# Designing a minibinder against PTS sugar transporter subunit IIA

The target is PTS sugar transporter subunit IIA from Lactobacillus, possibly a single domain of it.

Target sequence: MTQLAGESAFCQQILQQMTLQPIGSQGMDMNAVLSAIVTAVPDEYVKDRLEVAQRLKKRLDLAPLGLPGSHLALLHTRTRAVSKCFFAIYDLAEPIAMTAMDQSKIMVKRQLLLLAPEDLPEASANVLGMISSFLVMSDQTLQLFESGNCQEIAAAIAQQYLGQVTQRLNQARGQS

Starting binder: MKIFKEPKDFTDYLVEEYVDKDKELPSVEEVVELAKEYAPEQEPFDIVNVVVTLRAARKKKEEQ

Backbone model:
């Protein structure tokens, strides 16, 4: 019960923090967009902005971050350079061509950003894991993240979390 | 005691255990639980990369 209280508090906090905003991309490659995104992160979430940018760039250089069959890409890192969790959604003014994780080519229109501190409480990690699984749970949930507004996405995440809590409580009672 | 510290190592392990062995892929929820057991230091959104990579590897093997 204490774990669920911590999860619920964090879920409310991250959904209230979550933002969706346009970002300029005309004439830019993804590295330039990455730099603009890191610049836009409020100071309270980052201890070392250059380290965050370097880590995100390293992930981009190592592997494609586009989601196949969509216009979405992910930027995420967990590092001591992050003060607290930050979740943001950026609509690119102009689509950018990118390689997806299955090596297909996509046009990215929306960039998801997740920043997490290295010391991430279990309750926070559980909620972020639920959001991660929800993103790829079905074509319908992927499409929600791809084209939904901030309120629609936040409401859906809240409903998904409530459903998972209910299912966990039912499974615990049924195992006796 | 397999604890994978690198996201790629955990992903490669799942490809070997499920795709290479022609097993039914774990559900997204099962991947989350496997990550807690085998890769507890993994970033939350690494689950997305794991799931997408497993699906892509399965599809590529089916296409021959």
């Amino acid at each position: 019960m204490t774990q669920l209280a911590g999860e619920s508090a964090f879920c409310q906090q991250i959904l209230q923090q979550m933002t969706l905003q346009p970002i300029g991309s005309q004439g830019m490659d993804m590295n330039a967009v990455l730099s603009a995104i890191v610049t836009a992160v409020p100071d309270e979430y980052v201890k070392d902005r250059l380290e965050v940018a370097q880590r995100l760039k390293k992930r981009l250089d190592l592997a494609p971050l586009g989601l196949p069959g969509s216009h979405l890409a992910l930027l995420h890192t967990r590092t001591r350079a992050v003060s607290k969790c930050f979740f943001a959604i950026y609509d690119l003014a102009e689509p950018i061509a990118m390689t997806a994780m299955d090596q297909s080519k996509i046009m990215v229109k929306r960039q998801l950003l997740l920043l997490a501190p290295e010391d991430l409480p279990e309750a926070s990690a559980n909620v972020l894991g639920m959001i991660s699984s929800f993103l790829v749970m079905s074509d319908q949930t992927l499409q929600l993240f791809e084209s939904g507004n901030c309120q629609e996405i936040a409401a859906a995440i809240a409903q998904q979390y409530l459903g998972q809590v209910t299912q966990r409580l039912n499974q615990a009672r049924g195992q006796s | 005691m397999k604890i994978f510290k690198e996201p790629k190592d955990f992903t490669d392990y799942l490809v070997e255990e499920y795709v290479d062995k022609d097993k039914e892929l774990p559900s997204v929820e099962e991947v989350v639980e496997l990550a807690k057991e085998y890769a507890p230091e993994q970033e939350p959104f690494d689950i997305v990369n794991v799931v997408v990579t497993l699906r892509a590897a399965r599809k590529k093997k089916e296409e021959q």

All structures and binding effects described here come from computer prediction, not laboratory measurement.

## Step 1

Does P7L improve predicted recognition of the target?

Result: Yes, predicted recognition improves, and this becomes the working design. In the binder's first helix, Pro7 has no stable target contact, whereas leucine grazes target Arg59. Binder Asn49 gains a hydrogen bond to that arginine, while binder Glu43 loses its salt bridge to it and contacts with target Leu120 and Leu135 lapse. Leucine's longer nonpolar reach may help, though these mixed changes do not fully explain the gain.

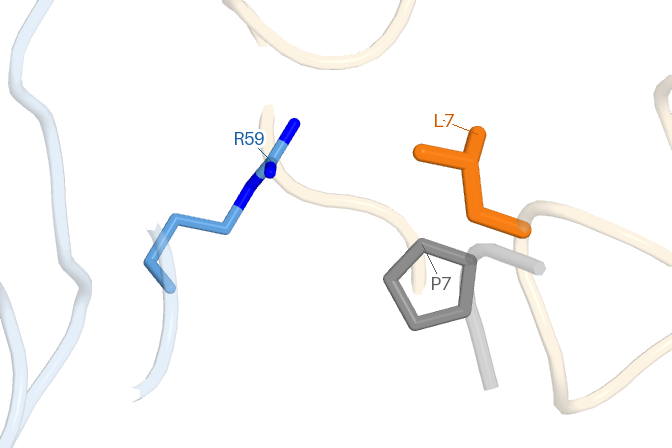
P7L near target Arg59, with the old side chain gray, the new one orange and target residues blue. The close-ups each come from a single predicted structure, whose polar contacts are dashed; the text follows the consensus of the predictions, so the two can differ.

## Step 2

Would E43L with N49F be a step backward?

Result: Yes, predicted binding worsens, so both are set aside. Binder loop residue Glu43 hydrogen-bonds to target His76 and lies against Thr77 and Arg78; leucine retains only a backbone hydrogen bond to Arg78. In the binder's third helix, Phe49 keeps target Met101 and adds Ala63, but forfeits asparagine's hydrogen bonds to Arg59 and the Pro64 backbone. Binder Pro44 also loses its backbone bond to target Ser132. The polar losses may be responsible, but neither mutation can be singled out.

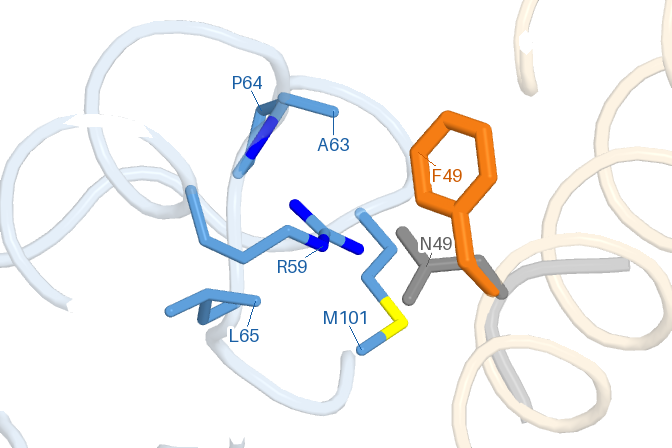
N49F with target Arg59, Ala63, Pro64 and Met101.

## Step 3

Does V48P with N49F reduce the binder's modelled hold?

Result: No, the modelled hold becomes firmer, and both join the working design. In the third helix, Pro48 keeps valine's contacts with target Met101 and Ser132 and exchanges Leu74 for Val136. Binder Phe49 again trades hydrogen bonds for nonpolar contact with target Ala63. Binder Phe45 now reaches target Ala116 and Leu128, although some other contacts lapse, including that of binder Glu43 with target His76. Proline, often tolerated near the start of a helix, may help seat the preceding loop.

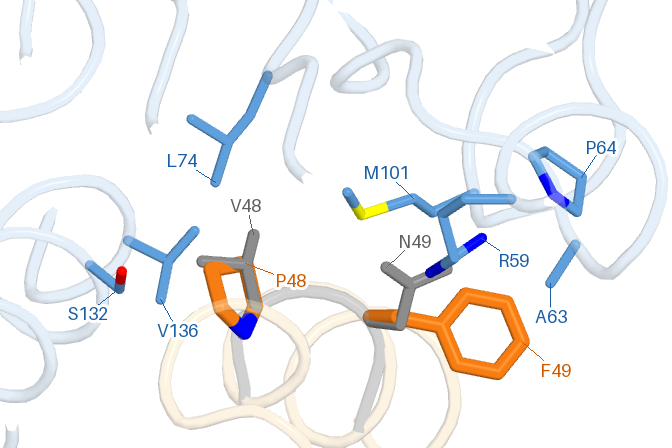
V48P and N49F among target Ala63, Leu74, Met101, Ser132 and Val136.

## Step 4

Would E29K likely compromise the hold on the target?

Result: Unlikely; the predicted hold stays about the same, and the mutation is not kept. Glu29, in the binder's second helix, brushes target Met137, while lysine hydrogen-bonds to target Gln167. A bond made by such a flexible side chain may be worth little more than one to water.

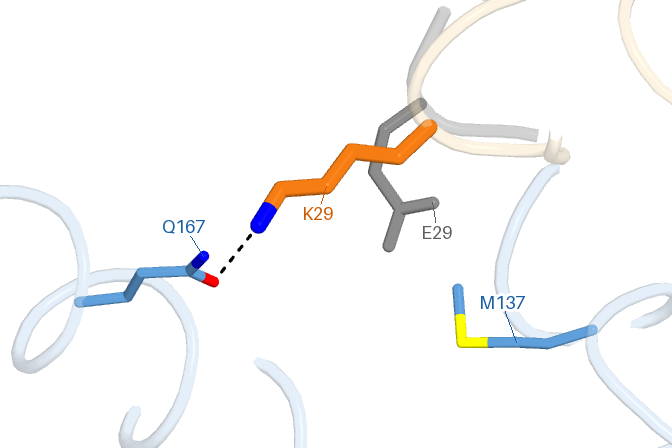
E29K with target Met137 and Gln167.

## Step 5

Does K8V give better predicted recognition?

Result: No; predicted recognition is essentially unaffected, and Lys8 stays. Neither lysine nor valine at this first-helix position makes a lasting target contact, which probably explains why removing the charge matters so little.

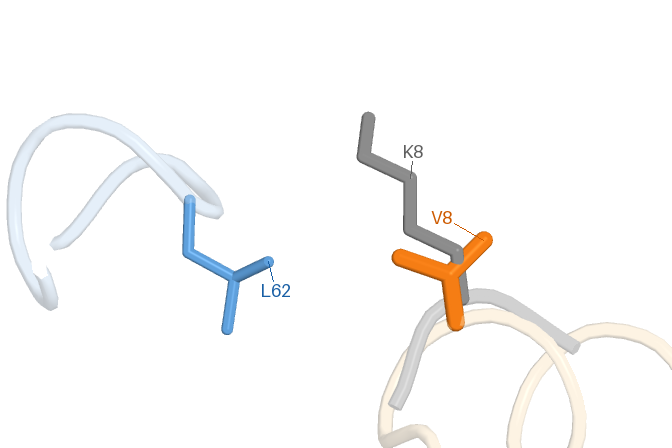
K8V near target Leu62.

## Step 6

Would R55T set this binder back?

Result: Yes, predicted binding worsens, and Arg55 is retained. From the binder's third helix, arginine donates a hydrogen bond to the backbone of target Val136. Threonine makes no dependable contact. It can also donate hydrogen bonds, but is apparently too short to reach this partner.

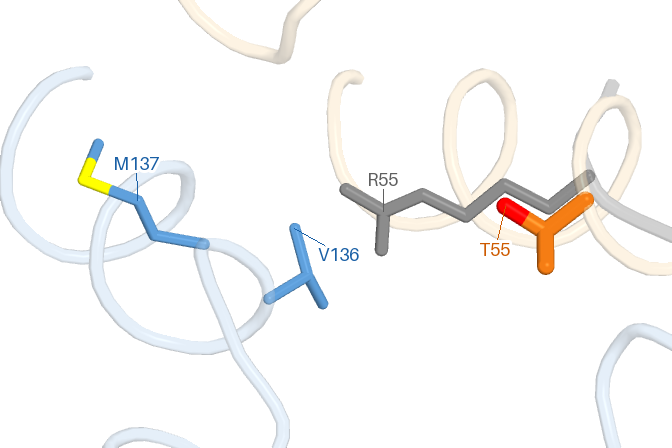
R55T beside target Val136 and Met137.

## Step 7

Does K8N loosen the modelled hold?

Result: No, the modelled hold is much the same, and the working design stands. Asparagine skims target Leu62 and Ala63, where binder Lys8 has no regular partner. A small polar group probably gains little from glancing contact with nonpolar residues.

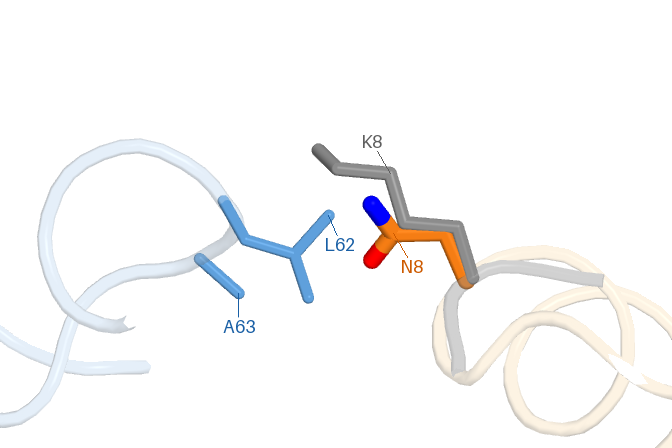
K8N near target Leu62 and Ala63.

## Step 8

Is L7P with P48V likely to compromise the hold?

Result: Yes, the predicted hold weakens, and both reversions are discarded. Binder Pro7 loses leucine's light contact with target Arg59 and Ala63. Binder Val48 adds target Leu74 and Leu135 to proline's partners, but binder Phe45 gives up target Ala116 and Leu128 while gaining Ser132. The seating of Phe45 may matter more than extra contact at position 48, although this step cannot separate the two mutations.

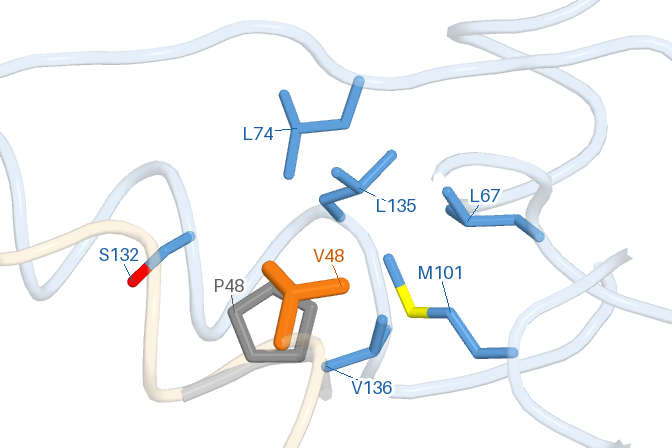
P48V among target Leu74, Met101, Ser132, Leu135 and Val136.

## Step 9

Does D46Y improve modelled recognition?

Result: No, modelled recognition becomes far worse, so Asp46 stays. Near the start of the binder's third helix, aspartate forms a salt bridge with target Arg59 and a hydrogen bond to His76. Tyrosine makes neither, merely brushing His76, and binder Pro48 and Phe49 shift partners. This polar spot appears to need a compact negative group, which a bulky neutral ring cannot imitate.

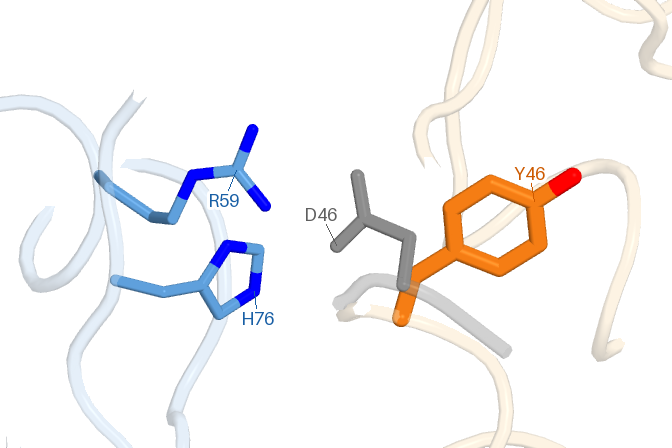
D46Y with target Arg59 and His76.

## Step 10

Would E43L alone be a step backward?

Result: No, it is a predicted step forward and enters the working design. By now binder Glu43 only rests against target Arg78, with no hydrogen bonds to lose. Leucine touches Arg78 more lightly, while binder Pro44 gains target Leu128 and binder Phe45 gains target Thr77. The benefit may lie in how the loop settles. This design differs from the weaker one in step 2 only by Pro48, which supports a role for that proline.

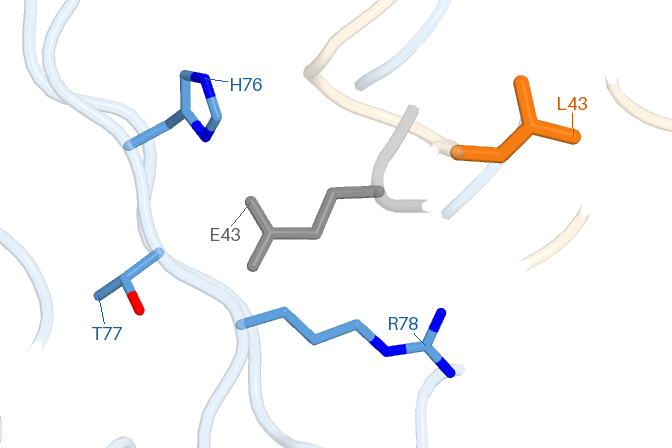
E43L beside target His76, Thr77 and Arg78.

## Step 11

Does F45N reduce the predicted hold?

Result: Yes, the predicted hold is greatly reduced, and Phe45 remains. This binder loop residue nestles among target His76, Thr77, Leu114, Leu115, Ala116 and Leu128. Asparagine keeps only His76 and Leu114, and binder Val28 loses target Met137. A small polar side chain probably leaves this largely hydrophobic pocket underfilled.

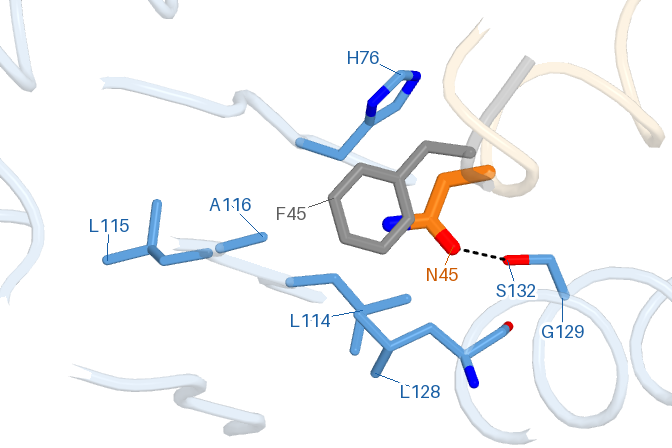
F45N among target His76, Leu114, Leu115, Ala116 and Leu128.

## Step 12

Would E29S likely weaken the hold?

Result: Unlikely; the computed hold hardly changes, and Glu29 is kept. Serine loses the binder's faint contact here with target Met137. Glutamate, lysine and serine all fare alike, suggesting that neither charge nor length matters much at this position.

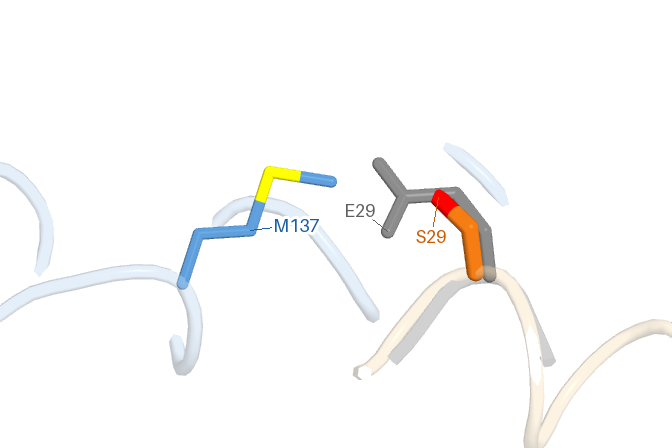
E29S near target Met137.

## Step 13

Does F45Y confer better predicted recognition?

Result: No, predicted recognition worsens, and the working design is unchanged. Tyrosine keeps target His76, Leu114, Ala116 and Leu128 but loses Thr77 and Leu115, while binder Ile47 picks up target Ser133. The ring preserves more of the fit than asparagine, but its hydroxyl, which finds no hydrogen bond on the target, may be awkward to bury.

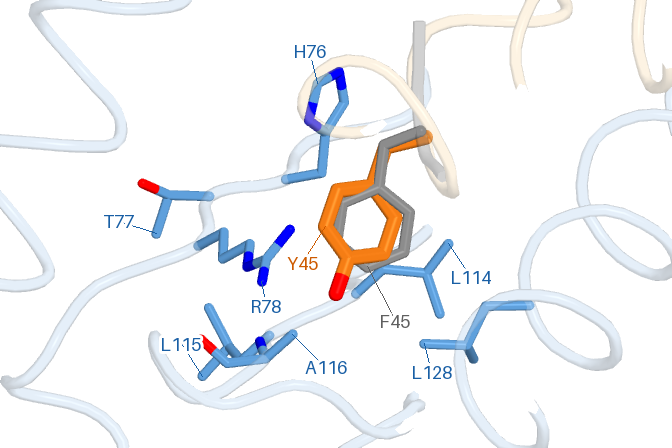
F45Y with target His76, Thr77, Leu114, Leu115, Ala116 and Leu128.

## Step 14

Would A35M with P44E set the binder back?

Result: Yes, predicted binding worsens, and neither is adopted. Position 35, in the binder's second helix, has no consistent target contact either way. In the binder's loop, Glu44 keeps the backbone hydrogen bond to target Ser132 but exchanges proline's contacts with Leu120, Ala125 and Leu128 for Gly129. Binder Phe45 also loses target Thr77. Placing a charge beside this nonpolar patch is the likelier cause, though an effect of Met35 cannot be excluded.

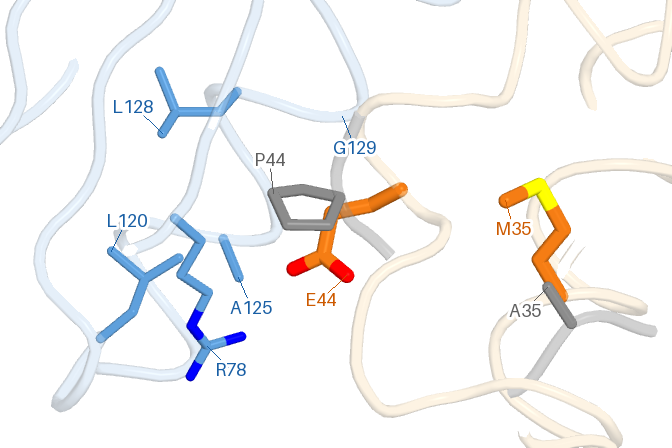
P44E and A35M, with target Leu120, Ala125, Leu128 and Gly129.

## Step 15

Does F49Y lessen the modelled hold?

Result: No, the modelled hold is about equal, and Phe49 stays. Both rings lie against target Ala63 and Met101. The extra hydroxyl is tolerated here, perhaps because it can remain exposed to water.

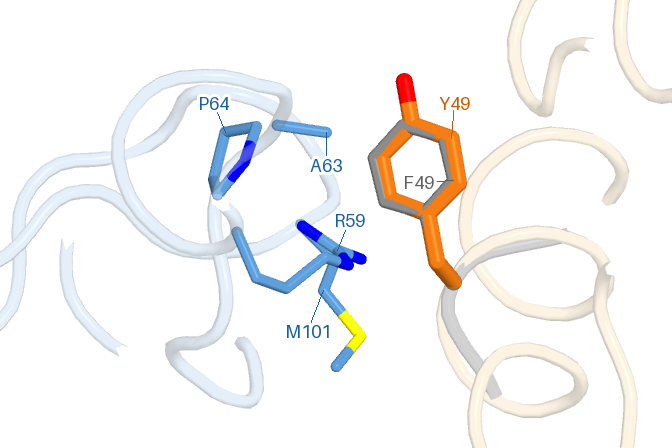
F49Y beside target Ala63 and Met101.

## Step 16

Is V28Y likely to compromise the hold?

Result: Yes, the predicted hold is much weaker, so Val28 is retained. From the binder's second helix, valine meets target Ser133 and Met137; tyrosine meets Ser133 and Val136. Binder Pro44, Pro48 and Val51 lose target Leu128, Met101 and Val136, respectively. Such scattered losses suggest that the large ring props the surfaces apart.

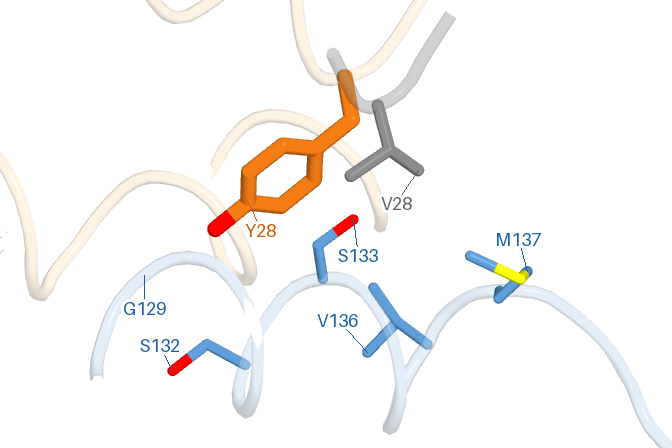
V28Y against target Ser133, Val136 and Met137.

## Step 17

Does L7A with F45L improve predicted recognition?

Result: No, predicted recognition worsens, and both are left out. Binder Ala7 loses leucine's light contacts with target Arg59, Leu62 and Ala63. Binder Leu45 keeps much of the pocket and adds a backbone hydrogen bond to target His76, but misses Leu115 and Ala116. Both side chains shrink, and this step alone cannot say which loss matters.

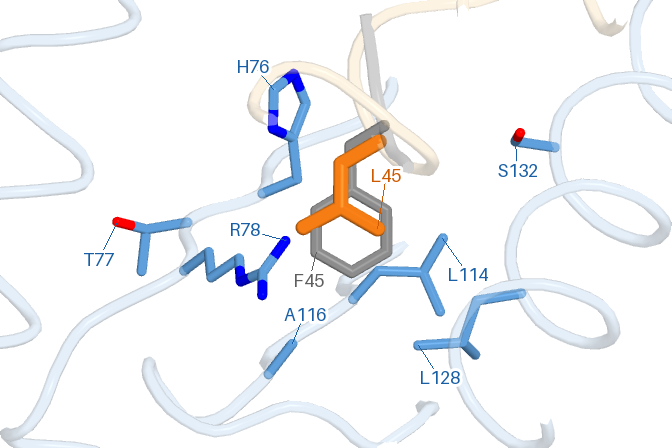
F45L among target His76, Thr77, Leu114, Ala116 and Leu128.

## Step 18

Would L7A alone be a step backward?

Result: Yes, predicted binding becomes far worse, and Leu7 stays. Alanine again fails to reach target Arg59, Leu62 and Ala63. Binder Pro44 loses target Ala125, while binder Ile47 gains target Ser133. These modest changes do not explain so large a drop; leucine may also support the binder's own fold. L7A could therefore account for the decline in step 17, where F45L may even have softened it.

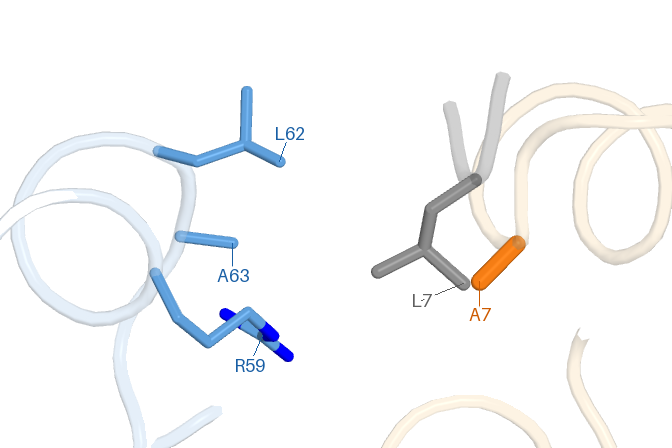
L7A near target Arg59, Leu62 and Ala63.

## The final design

The best design is the one from step 10, carrying P7L, E43L, V48P and N49F. It is predicted to bind far better than the starting binder, and its interface is modelled with confidence.

Final binder: MKIFKELKDFTDYLVEEYVDKDKELPSVEEVVELAKEYAPEQLPFDIPFVVVTLRAARKKKEEQ

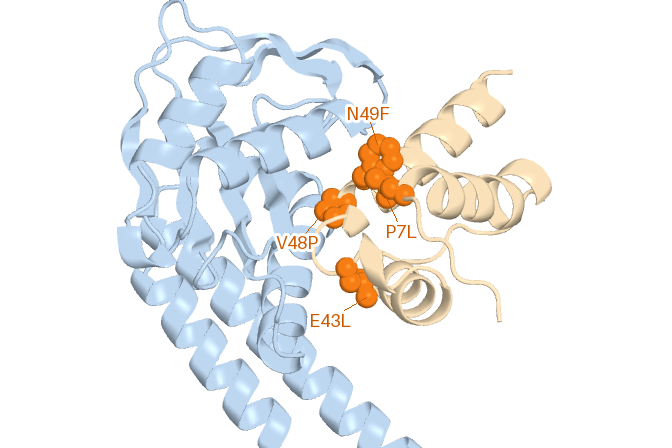
The final complex, with the target pale blue, the binder pale orange and side chains that differ from the start as orange spheres.

## What this target wants from a binder

The predictions favor a nonpolar center with well-placed polar anchors. Binder position 45 needs a large hydrophobic side chain for the pocket around target His76, Leu114 and Leu128. Phenylalanine suits it, and leucine remains an open possibility. Binder Asp46 supplies a negative partner for target Arg59 and His76, while binder Arg55 has the length to reach the target's Val136 backbone.

Around these, the models favor compact residues on the binder: Val28 against target Ser133 and Met137, Pro48 against Met101 and Val136, and probably Pro44 beside Leu120 and Leu128. Phenylalanine and tyrosine serve equally at binder position 49. Leucine is preferred at position 7 despite its light contact, and at 43 once Pro48 is present. Binder Val51, Val52 and Ala56 complete the interface but are untested, while positions 8 and 29 tolerate every substitution tried.

The predictions argue against polar groups at binder position 45, bulky rings at 28 or 46, short side chains at 7 or 55 and, less certainly, a negative charge at 44.